# Worked problems: a minibinder for a PilZ domain-containing protein from Novosphingobium

Target sequence: MTTGRRGNGRLHVRLPARLVTHTATRQVVLSDLSCNGARVLMHEPLAIGCEVVLEWDRFDAFGTVVWCHADRSGIAFIDPVEKAVLIATRALDDRARLPQDRELVRQVAKRWVEGSARL

Starting minibinder: QLSADARRFIRAARRIIDEKIRTYRRRLRALEAESASGGGPHPSSAVGRAEIREIERRLREYQRLYRWVERLEAALRQ

Computed backbone of the complex, before any changes:
């Protein structure tokens, strides 16, 4: 395992994701993403070397499990994920952190009594 | 159920693998055509040769995965 991997291009996120393997589909949490790989949180580890498709939002990437540590696992992608995907993933994480609170604050500033759906 | 998970994986993996193989084959043919034509900058340089080698490596890996997915699909028919 390389120290400092995913340096300047690494996103720290917390997004729902899926790992699709030939034996299981697992709901996981995507915790880090770079052009070359990802870190996920999952309850039950997969074997090192296991082929996976990582799916999050509208994106996917093919890779293999390269390390496991407690409930954390690293995935190396066969092809780099484009920078546009990283930018979009950052935007998803920003919205997930604040969707209701940011909308509420904006609604209050604009006098929310107009009856918009509150979710 | 294992067969449902395996089918989902095969569908997802095959889509990605087929697309990548087509993309890399097209890129390789373009680089080779540029080298053969001799017009302008072309990939016969050390940089261009490194790119060709990397594409060939990626193609071999995807072709291995393609065969593995085919074997997985064949195993489901038992």
């Amino acid at each position: 395992m390389t120290t400092g991997r995913r340096g300047n291009g690494r996103l720290h996120v917390r997004l729902p994701a899926r790992l699709v393997t030939h034996t299981a589909t697992r709901q996981v949490v995507l915790s880090d993403l770079s052009c070359n790989g990802a870190r996920v949180l999952m309850h039950e580890p997969l074997a090192i070397g296991c082929e996976v498709v990582l799916e999050w939002d509208r994106f996917d990437a093919f890779g293999t499990v390269v390390w496991c540590h407690a409930d954390r696992s690293g995935i190396a992608f066969i092809d780099p994920v484009e920078k546009a995907v990283l930018i979009a993933t950052r935007a998803l994480d920003d919205r997930a952190r604040l969707p209701q609170d940011r909308e509420l604050v904006r609604q209050v500033a604009k006098r929310w009594v107009e009856g918009s759906a509150r979710l | 159920q294992l067969s449902a998970d395996a089918r989902r994986f095969i569908r997802a993996a095959r889509r990605i693998i087929d697309e990548k193989i087509r993309t890399y084959r097209r890129r390789l043919r373009a680089l080779e055509a540029e080298s053969a034509s001799g017009g302008g900058p072309h990939p016969s340089s050390a940089v261009g040769r490194a790119e060709i080698r990397e594409i060939e490596r990626r193609l071999r890996e995807y072709q291995r995965l393609y065969r593995w997915v085919e074997r997985l699909e064949a195993a489901l028919r038992q």

Every structure here is a computed model of target and binder together, and every outcome is a prediction drawn from such models, not a laboratory measurement.

## 1. A13M + I16L + R26A

The starting design is the first incumbent, the best design so far. What happens when three swaps are made along its helix 1: A13M, I16L and R26A?

The mutant is expected to be a stronger binder, and it becomes the incumbent with all three swaps. A13 touches only the target's F62, while M13 reaches both V53 and F62. I16 sits against V53, D60 and F62; L16 keeps D60 and F62 and trades V53 for A61. Position 26 has no steady target contact before or after. The longer M13 side chain probably covers more of the target's oily surface, but the swaps came together, so none can be credited alone.

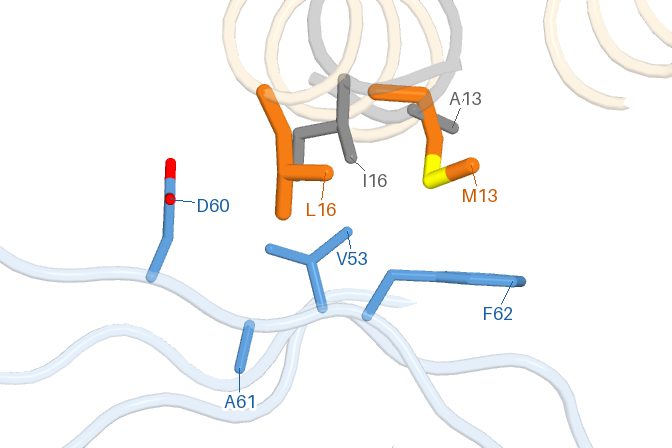
A13M + I16L in close-up, with old side chains in gray, new ones in orange and the target's V53, D60, A61 and F62 in blue. These views use one predicted model apiece and draw its polar contacts as dashes; only those that persist from model to model count as bonds in the text.

## 2. F9R + E61Q + W68Y

One swap falls on helix 1, F9R, and two on helix 2, E61Q and W68Y. How does this mutant compare with the incumbent?

It ranks far worse, so the incumbent stays. F9 lies against the target's V20, T21, H22, E51 and V53, and W68 rests on E51; E61 has no steady contact. The mutant yields no reliable placement on the target, so there are no new contacts to read. Putting a charged arginine where an oily ring sat is a likely problem, though this mutant alone cannot separate it from the other two swaps.

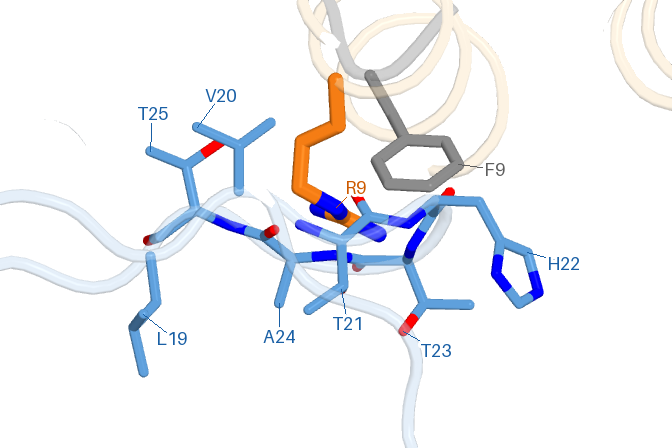
F9R, laid onto the earlier design's pose, near the target's L19, V20, T21, H22, T23, A24 and T25.

## 3. F9R

Now helix 1 takes F9R by itself. Is the rest of the incumbent enough to hold the complex together?

The swap is expected to reduce affinity drastically, and it is not kept. The incumbent's F9 spans the target's V20, T21, H22, E51 and V53, and with R9 the model again finds no trustworthy binding position. This mutant isolates the position: F9R is damaging without any help. The likely reason is that a charged side chain is a poor substitute for an oily one beside V20 and V53.

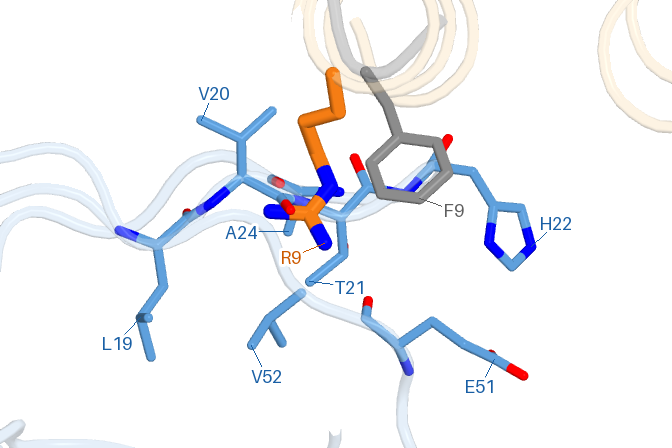
F9R, laid onto the earlier design's pose, near the target's L19, V20, T21, H22, A24, E51 and V52.

## 4. F9H

Histidine is also aromatic, but smaller and more polar than phenylalanine. Can F9H do the same job on helix 1?

No: this mutant is predicted to be a far weaker binder, and the incumbent is unchanged. F9's contacts with the target's V20, T21, H22, E51 and V53 have no dependable replacement, because the modelled pose with H9 is not confident. An aromatic ring alone seems not to be enough here; histidine's polarity may count against it.

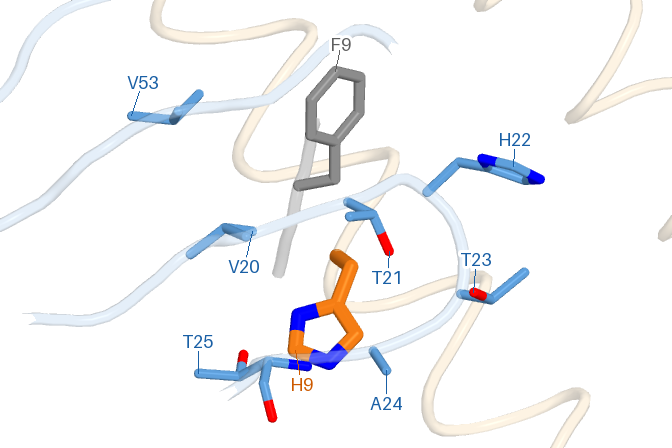
F9H in close-up, with the target's V20, T21, H22, T23, A24, T25 and V53.

## 5. F9V + A12I + R58K

Consider two swaps on helix 1, F9V and A12I, with R58K on helix 2. All three keep the general character of the side chain. Does the mutant hold its rank?

It falls far below the incumbent, which stands. Before the swaps, F9 covers the target's V20, T21, H22, E51 and V53, A12 touches V53, and R58 forms a salt bridge with D79. Afterwards the model settles on no convincing pose. Valine is oily but much smaller than phenylalanine, which may leave the F9 site underfilled, yet A12I or R58K could share the blame.

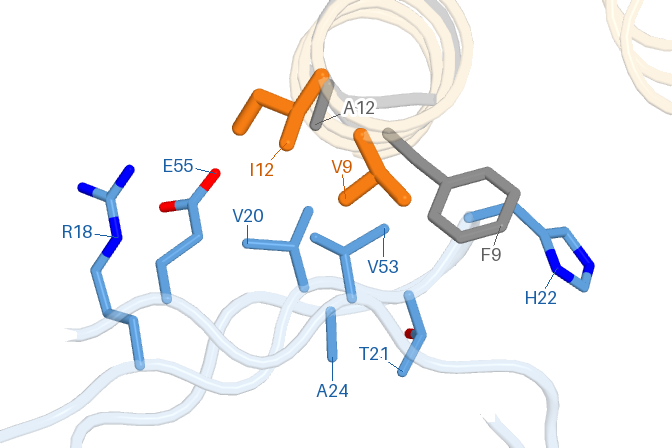
F9V + A12I, laid onto the earlier design's pose, near the target's R18, V20, T21, H22, A24, V53 and E55.

## 6. R8A

Next to F9 on helix 1 is the binder's R8. What does cutting it back to alanine, R8A, do?

Predicted affinity drops severely, and R8 is retained. In the incumbent, R8 lies against the target's V20 and hydrogen-bonds to T25, even though it sits near the like-charged R18. With A8, no confident complex emerges. Alanine is too short and nonpolar to replace either the contact or the hydrogen bond, which probably matter more than the nearby like charge.

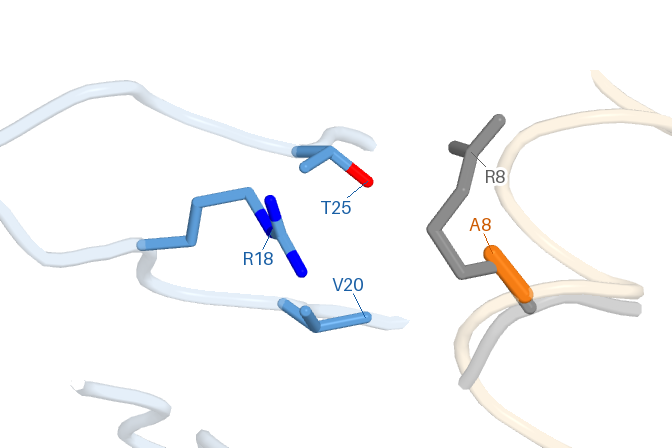
R8A in close-up, with the target's R18, V20 and T25.

## 7. R8M

Methionine restores much of the length that alanine lacks, but not the charge. Is R8M, at the same helix 1 position, a workable compromise?

It is not, according to the models: the mutant ranks far worse and the incumbent remains. R8's contact with the target's V20 and its hydrogen bond to T25 give way to an unreliable pose. Since a long, oily side chain fares as badly as a short one, the polar, charged end of R8 is probably what the site needs.

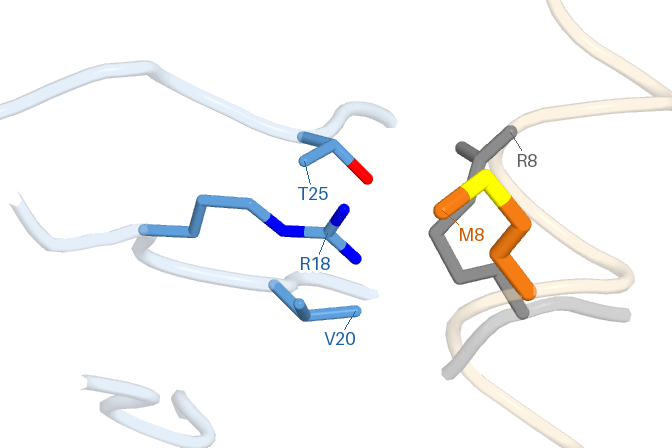
R8M in close-up, with the target's R18, V20 and T25.

## 8. F9L

Leucine is oily and fairly large, but has no ring. Does F9L on helix 1 preserve the binding mode?

It is expected to be a much weaker binder, so F9 stays. The phenylalanine's contacts with the target's V20, T21, H22, E51 and V53 are not recovered in any confident pose. Oiliness by itself appears insufficient; the site probably also needs the bulk or flat shape of the phenylalanine ring.

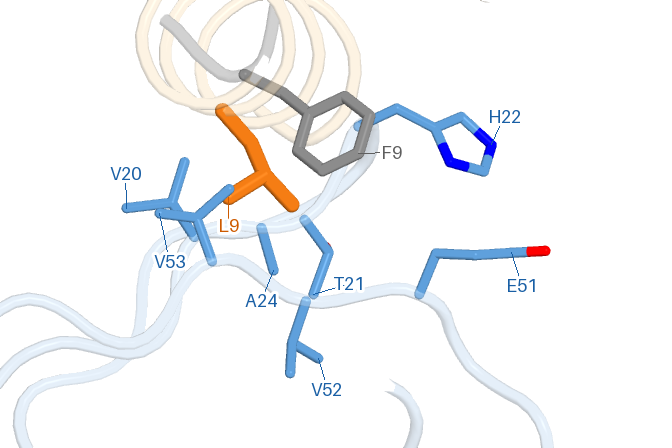
F9L, laid onto the earlier design's pose, near the target's V20, T21, H22, A24, E51, V52 and V53.

## 9. F9L + L72V + L76Y

F9L returns on helix 1, now joined by L72V and L76Y on helix 2. Do the helix 2 swaps change the picture?

They bring no rescue: the mutant ranks far below the incumbent, which is kept. L72 only grazes the target's H22 and L76 rests against it, while F9 has the broader set of contacts. Again the model offers no credible placement. F9L alone gives a similarly large loss, so it may account for this one; the effects of L72V and L76Y remain hidden.

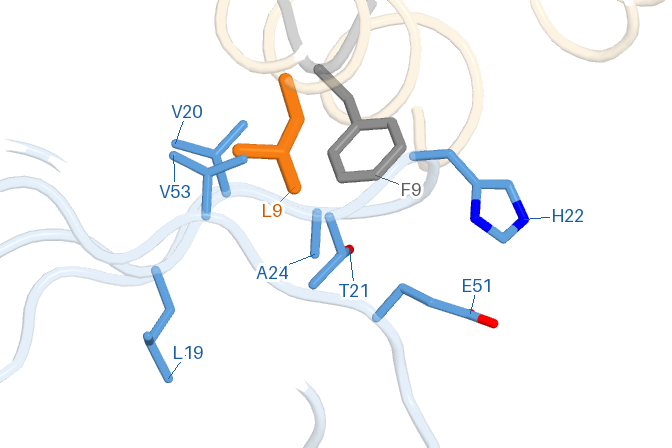
F9L, laid onto the earlier design's pose, near the target's L19, V20, T21, H22, A24, E51 and V53.

## 10. L16F

Position 16 on helix 1 already holds an oily side chain, L16. What does a larger, aromatic one do in L16F?

Very little: the mutant is expected to bind about as well as the incumbent, which is not replaced. L16 touches the target's D60, A61 and F62; F16 keeps A61 and F62 but loses D60, while the binder's K20 gains contact with D79. Both side chains are oily and can cover A61 and F62, which probably explains the near tie.

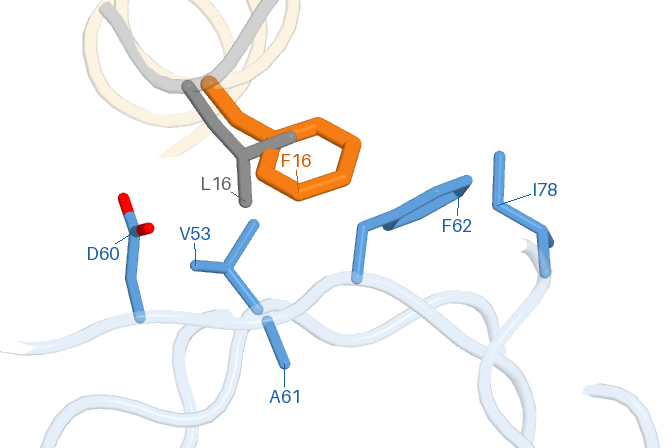
L16F in close-up, with the target's V53, D60, A61, F62 and I78.

## 11. E19R

The binder's E19, on helix 1, has no steady target contact. What follows from reversing its charge with E19R?

This mutant ranks better and becomes the incumbent, adding E19R to the earlier swaps. R19 forms a salt bridge with the target's D60. Elsewhere, R58 gains a hydrogen bond to the backbone of I78 and packs against D79. The likely reason is charge: arginine attracts D60, whereas glutamate, negative like D60, cannot.

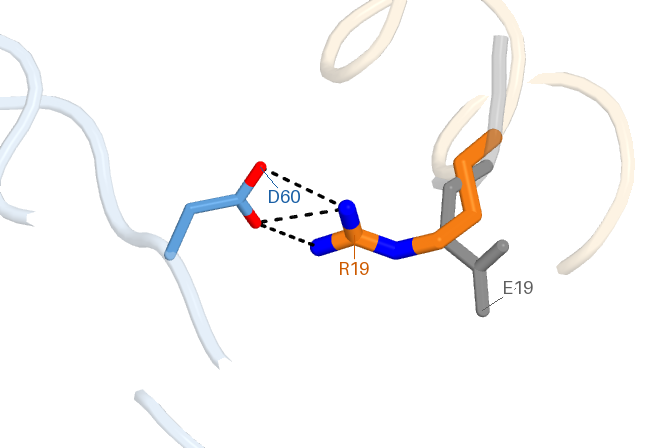
E19R in close-up, with the target's D60.

## 12. R15Q

R15 is also on helix 1, and in the incumbent it makes no steady target contact. Does removing its charge with R15Q matter?

The two designs rank about level, and the incumbent keeps R15. Q15 has no steady target contact either. A swap between two side chains that both stay clear of the target would be expected to change little.

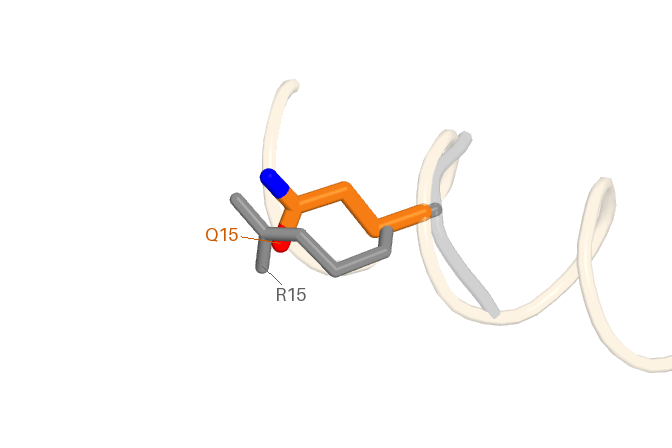
R15Q in close-up, with no target residue near enough to be drawn.

## 13. D5Y + F9Y + L76M

Two swaps on helix 1, D5Y and F9Y, join L76M on helix 2. Tyrosine is phenylalanine plus a hydroxyl group, so is F9Y mild enough to pass in this company?

The combination is predicted to bind far more weakly, and the incumbent holds. Y5 keeps the target's T23 and A24 and adds T25. Y9, however, retains V20, T21 and H22 but loses E51 and V53, and M76 loses L76's contact with H22. Also gone are R58's hydrogen bond to the backbone of I78 and W68's contact with E51. The added polar hydroxyl may suit the oily F9 site poorly, but no single swap can be blamed.

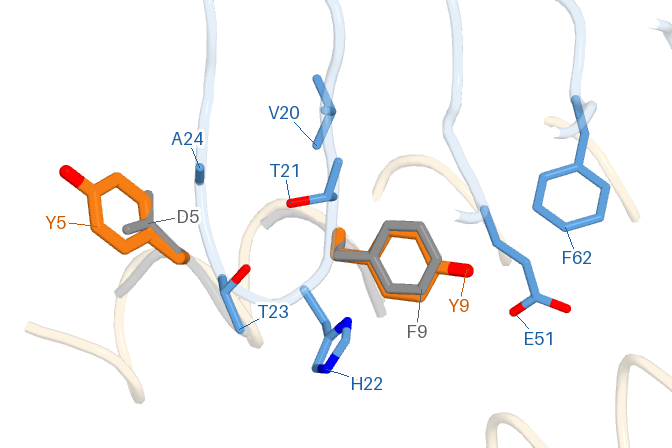
D5Y + F9Y in close-up, with the target's V20, T21, H22, T23, A24, E51 and F62.

## 14. L16F + R19N + L65Y

L16F reappears on helix 1 with R19N, and L65Y is added on helix 2. How does the trio fare?

It ranks worse, though not as drastically as the F9 and R8 mutants, and is dropped. F16 keeps the target's D60, A61 and F62 and gains a backbone hydrogen bond to D60. N19 has a hydrogen bond to D60 in place of R19's salt bridge, and Y65 gives up F62 for a marginal touch on I78. F9 also loses V53. Asparagine's lack of charge may weaken the hold on D60, but the swaps are not separated.

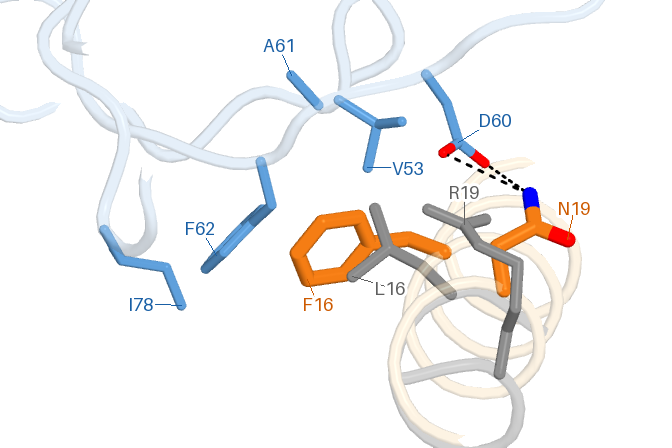
L16F + R19N in close-up, with the target's V53, D60, A61, F62 and I78.

## 15. Q1N + A4P + E61A

Here the swaps are Q1N in the leading loop, A4P near the start of helix 1 and E61A on helix 2. Does the mutant shift in rank?

Hardly at all; it is expected to match the incumbent, which stays. None of the three positions has a steady target contact before or after. R58 does lose its hydrogen bond to the backbone of the target's I78 and its packing on D79, and the contacts do not show why this costs so little.

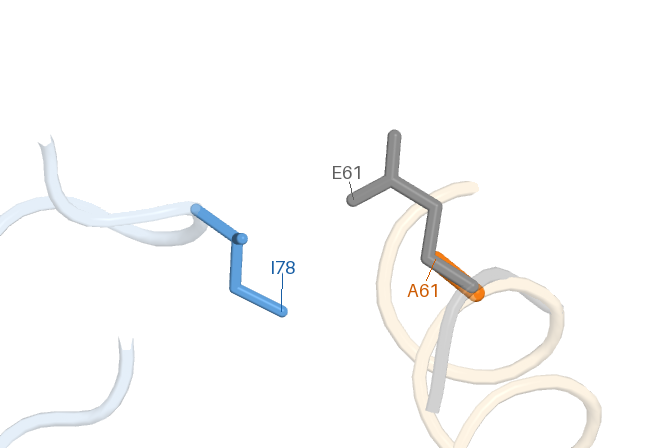
E61A in close-up, with the target's I78.

## 16. A30R

A30, farther along the binder's first helix, makes no steady target contact. Does the long, charged side chain of A30R find one?

It does not, and predicted affinity is essentially unchanged, so A30 remains. R30 has no steady target contact. A positive charge probably helps only where it can reach a partner.

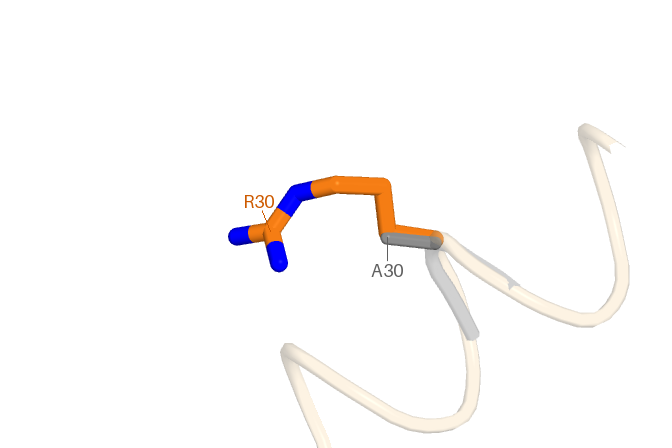
A30R in close-up, with no target residue near enough to be drawn.

## 17. R58Y

In the incumbent, helix 2's R58 hydrogen-bonds to the backbone of the target's I78 and both packs on and salt-bridges D79. Can an uncharged aromatic residue stand in, as R58Y?

It seems so: the mutant ranks about equal, without displacing the incumbent. Y58 packs on D79 and P80 but lacks the hydrogen bond and salt bridge, and F9 loses V53. Packing by the tyrosine ring may make up for the lost charge.

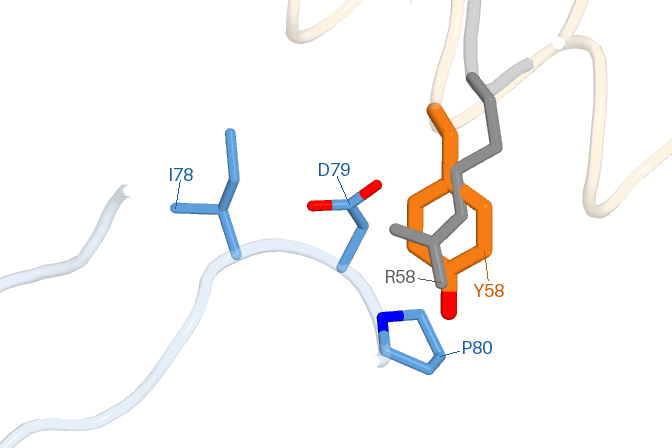
R58Y in close-up, with the target's I78, D79 and P80.

The overall best design is therefore the incumbent from problem 11, carrying A13M, I16L, R26A and E19R. It is predicted to be a far stronger binder than the starting design.

Final design: QLSADARRFIRAMRRLIDRKIRTYRARLRALEAESASGGGPHPSSAVGRAEIREIERRLREYQRLYRWVERLEAALRQ

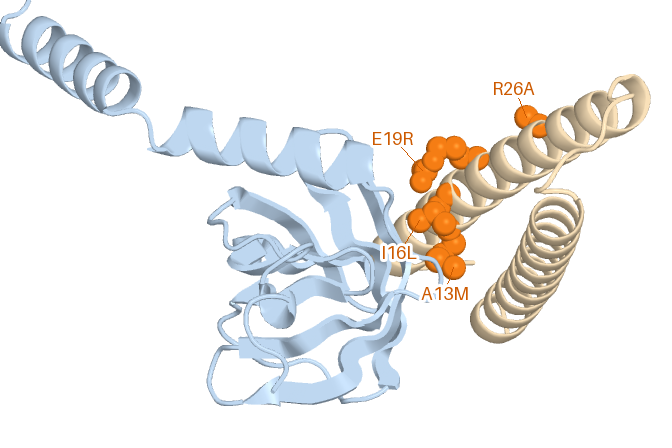
The whole final complex, with the target in pale blue, the binder in pale orange and the side chains that differ from the start as orange spheres.

## What this target wants from a binder

The predictions favor a helix 1 that presents phenylalanine at position 9 to the target's V20, T21, H22, E51 and V53. Leucine, histidine and arginine each fail there alone; valine and tyrosine appear only in failed combinations. Beside it, position 8 calls for arginine, which contacts V20 and T25; neither alanine nor methionine serves.

Farther along, position 16 wants an oily side chain for A61 and F62, and leucine and phenylalanine rank alike. M13 fits the same oily region, though its benefit was never isolated. Position 19 favors a positive charge to pair with D60. Glutamate is the weaker choice, and asparagine is doubtful, having been tried only alongside other swaps.

On helix 2, position 58 is more forgiving: arginine and tyrosine both work beside D79, while lysine was seen only in a failed combination. K20, Y24 and Y62 also contact D79 but were never varied, so their importance is untested. Changes at positions 15 and 30, away from the target, do little.

Above all, the models advise against trading away F9 or R8, and against placing a negative charge at position 19, near D60.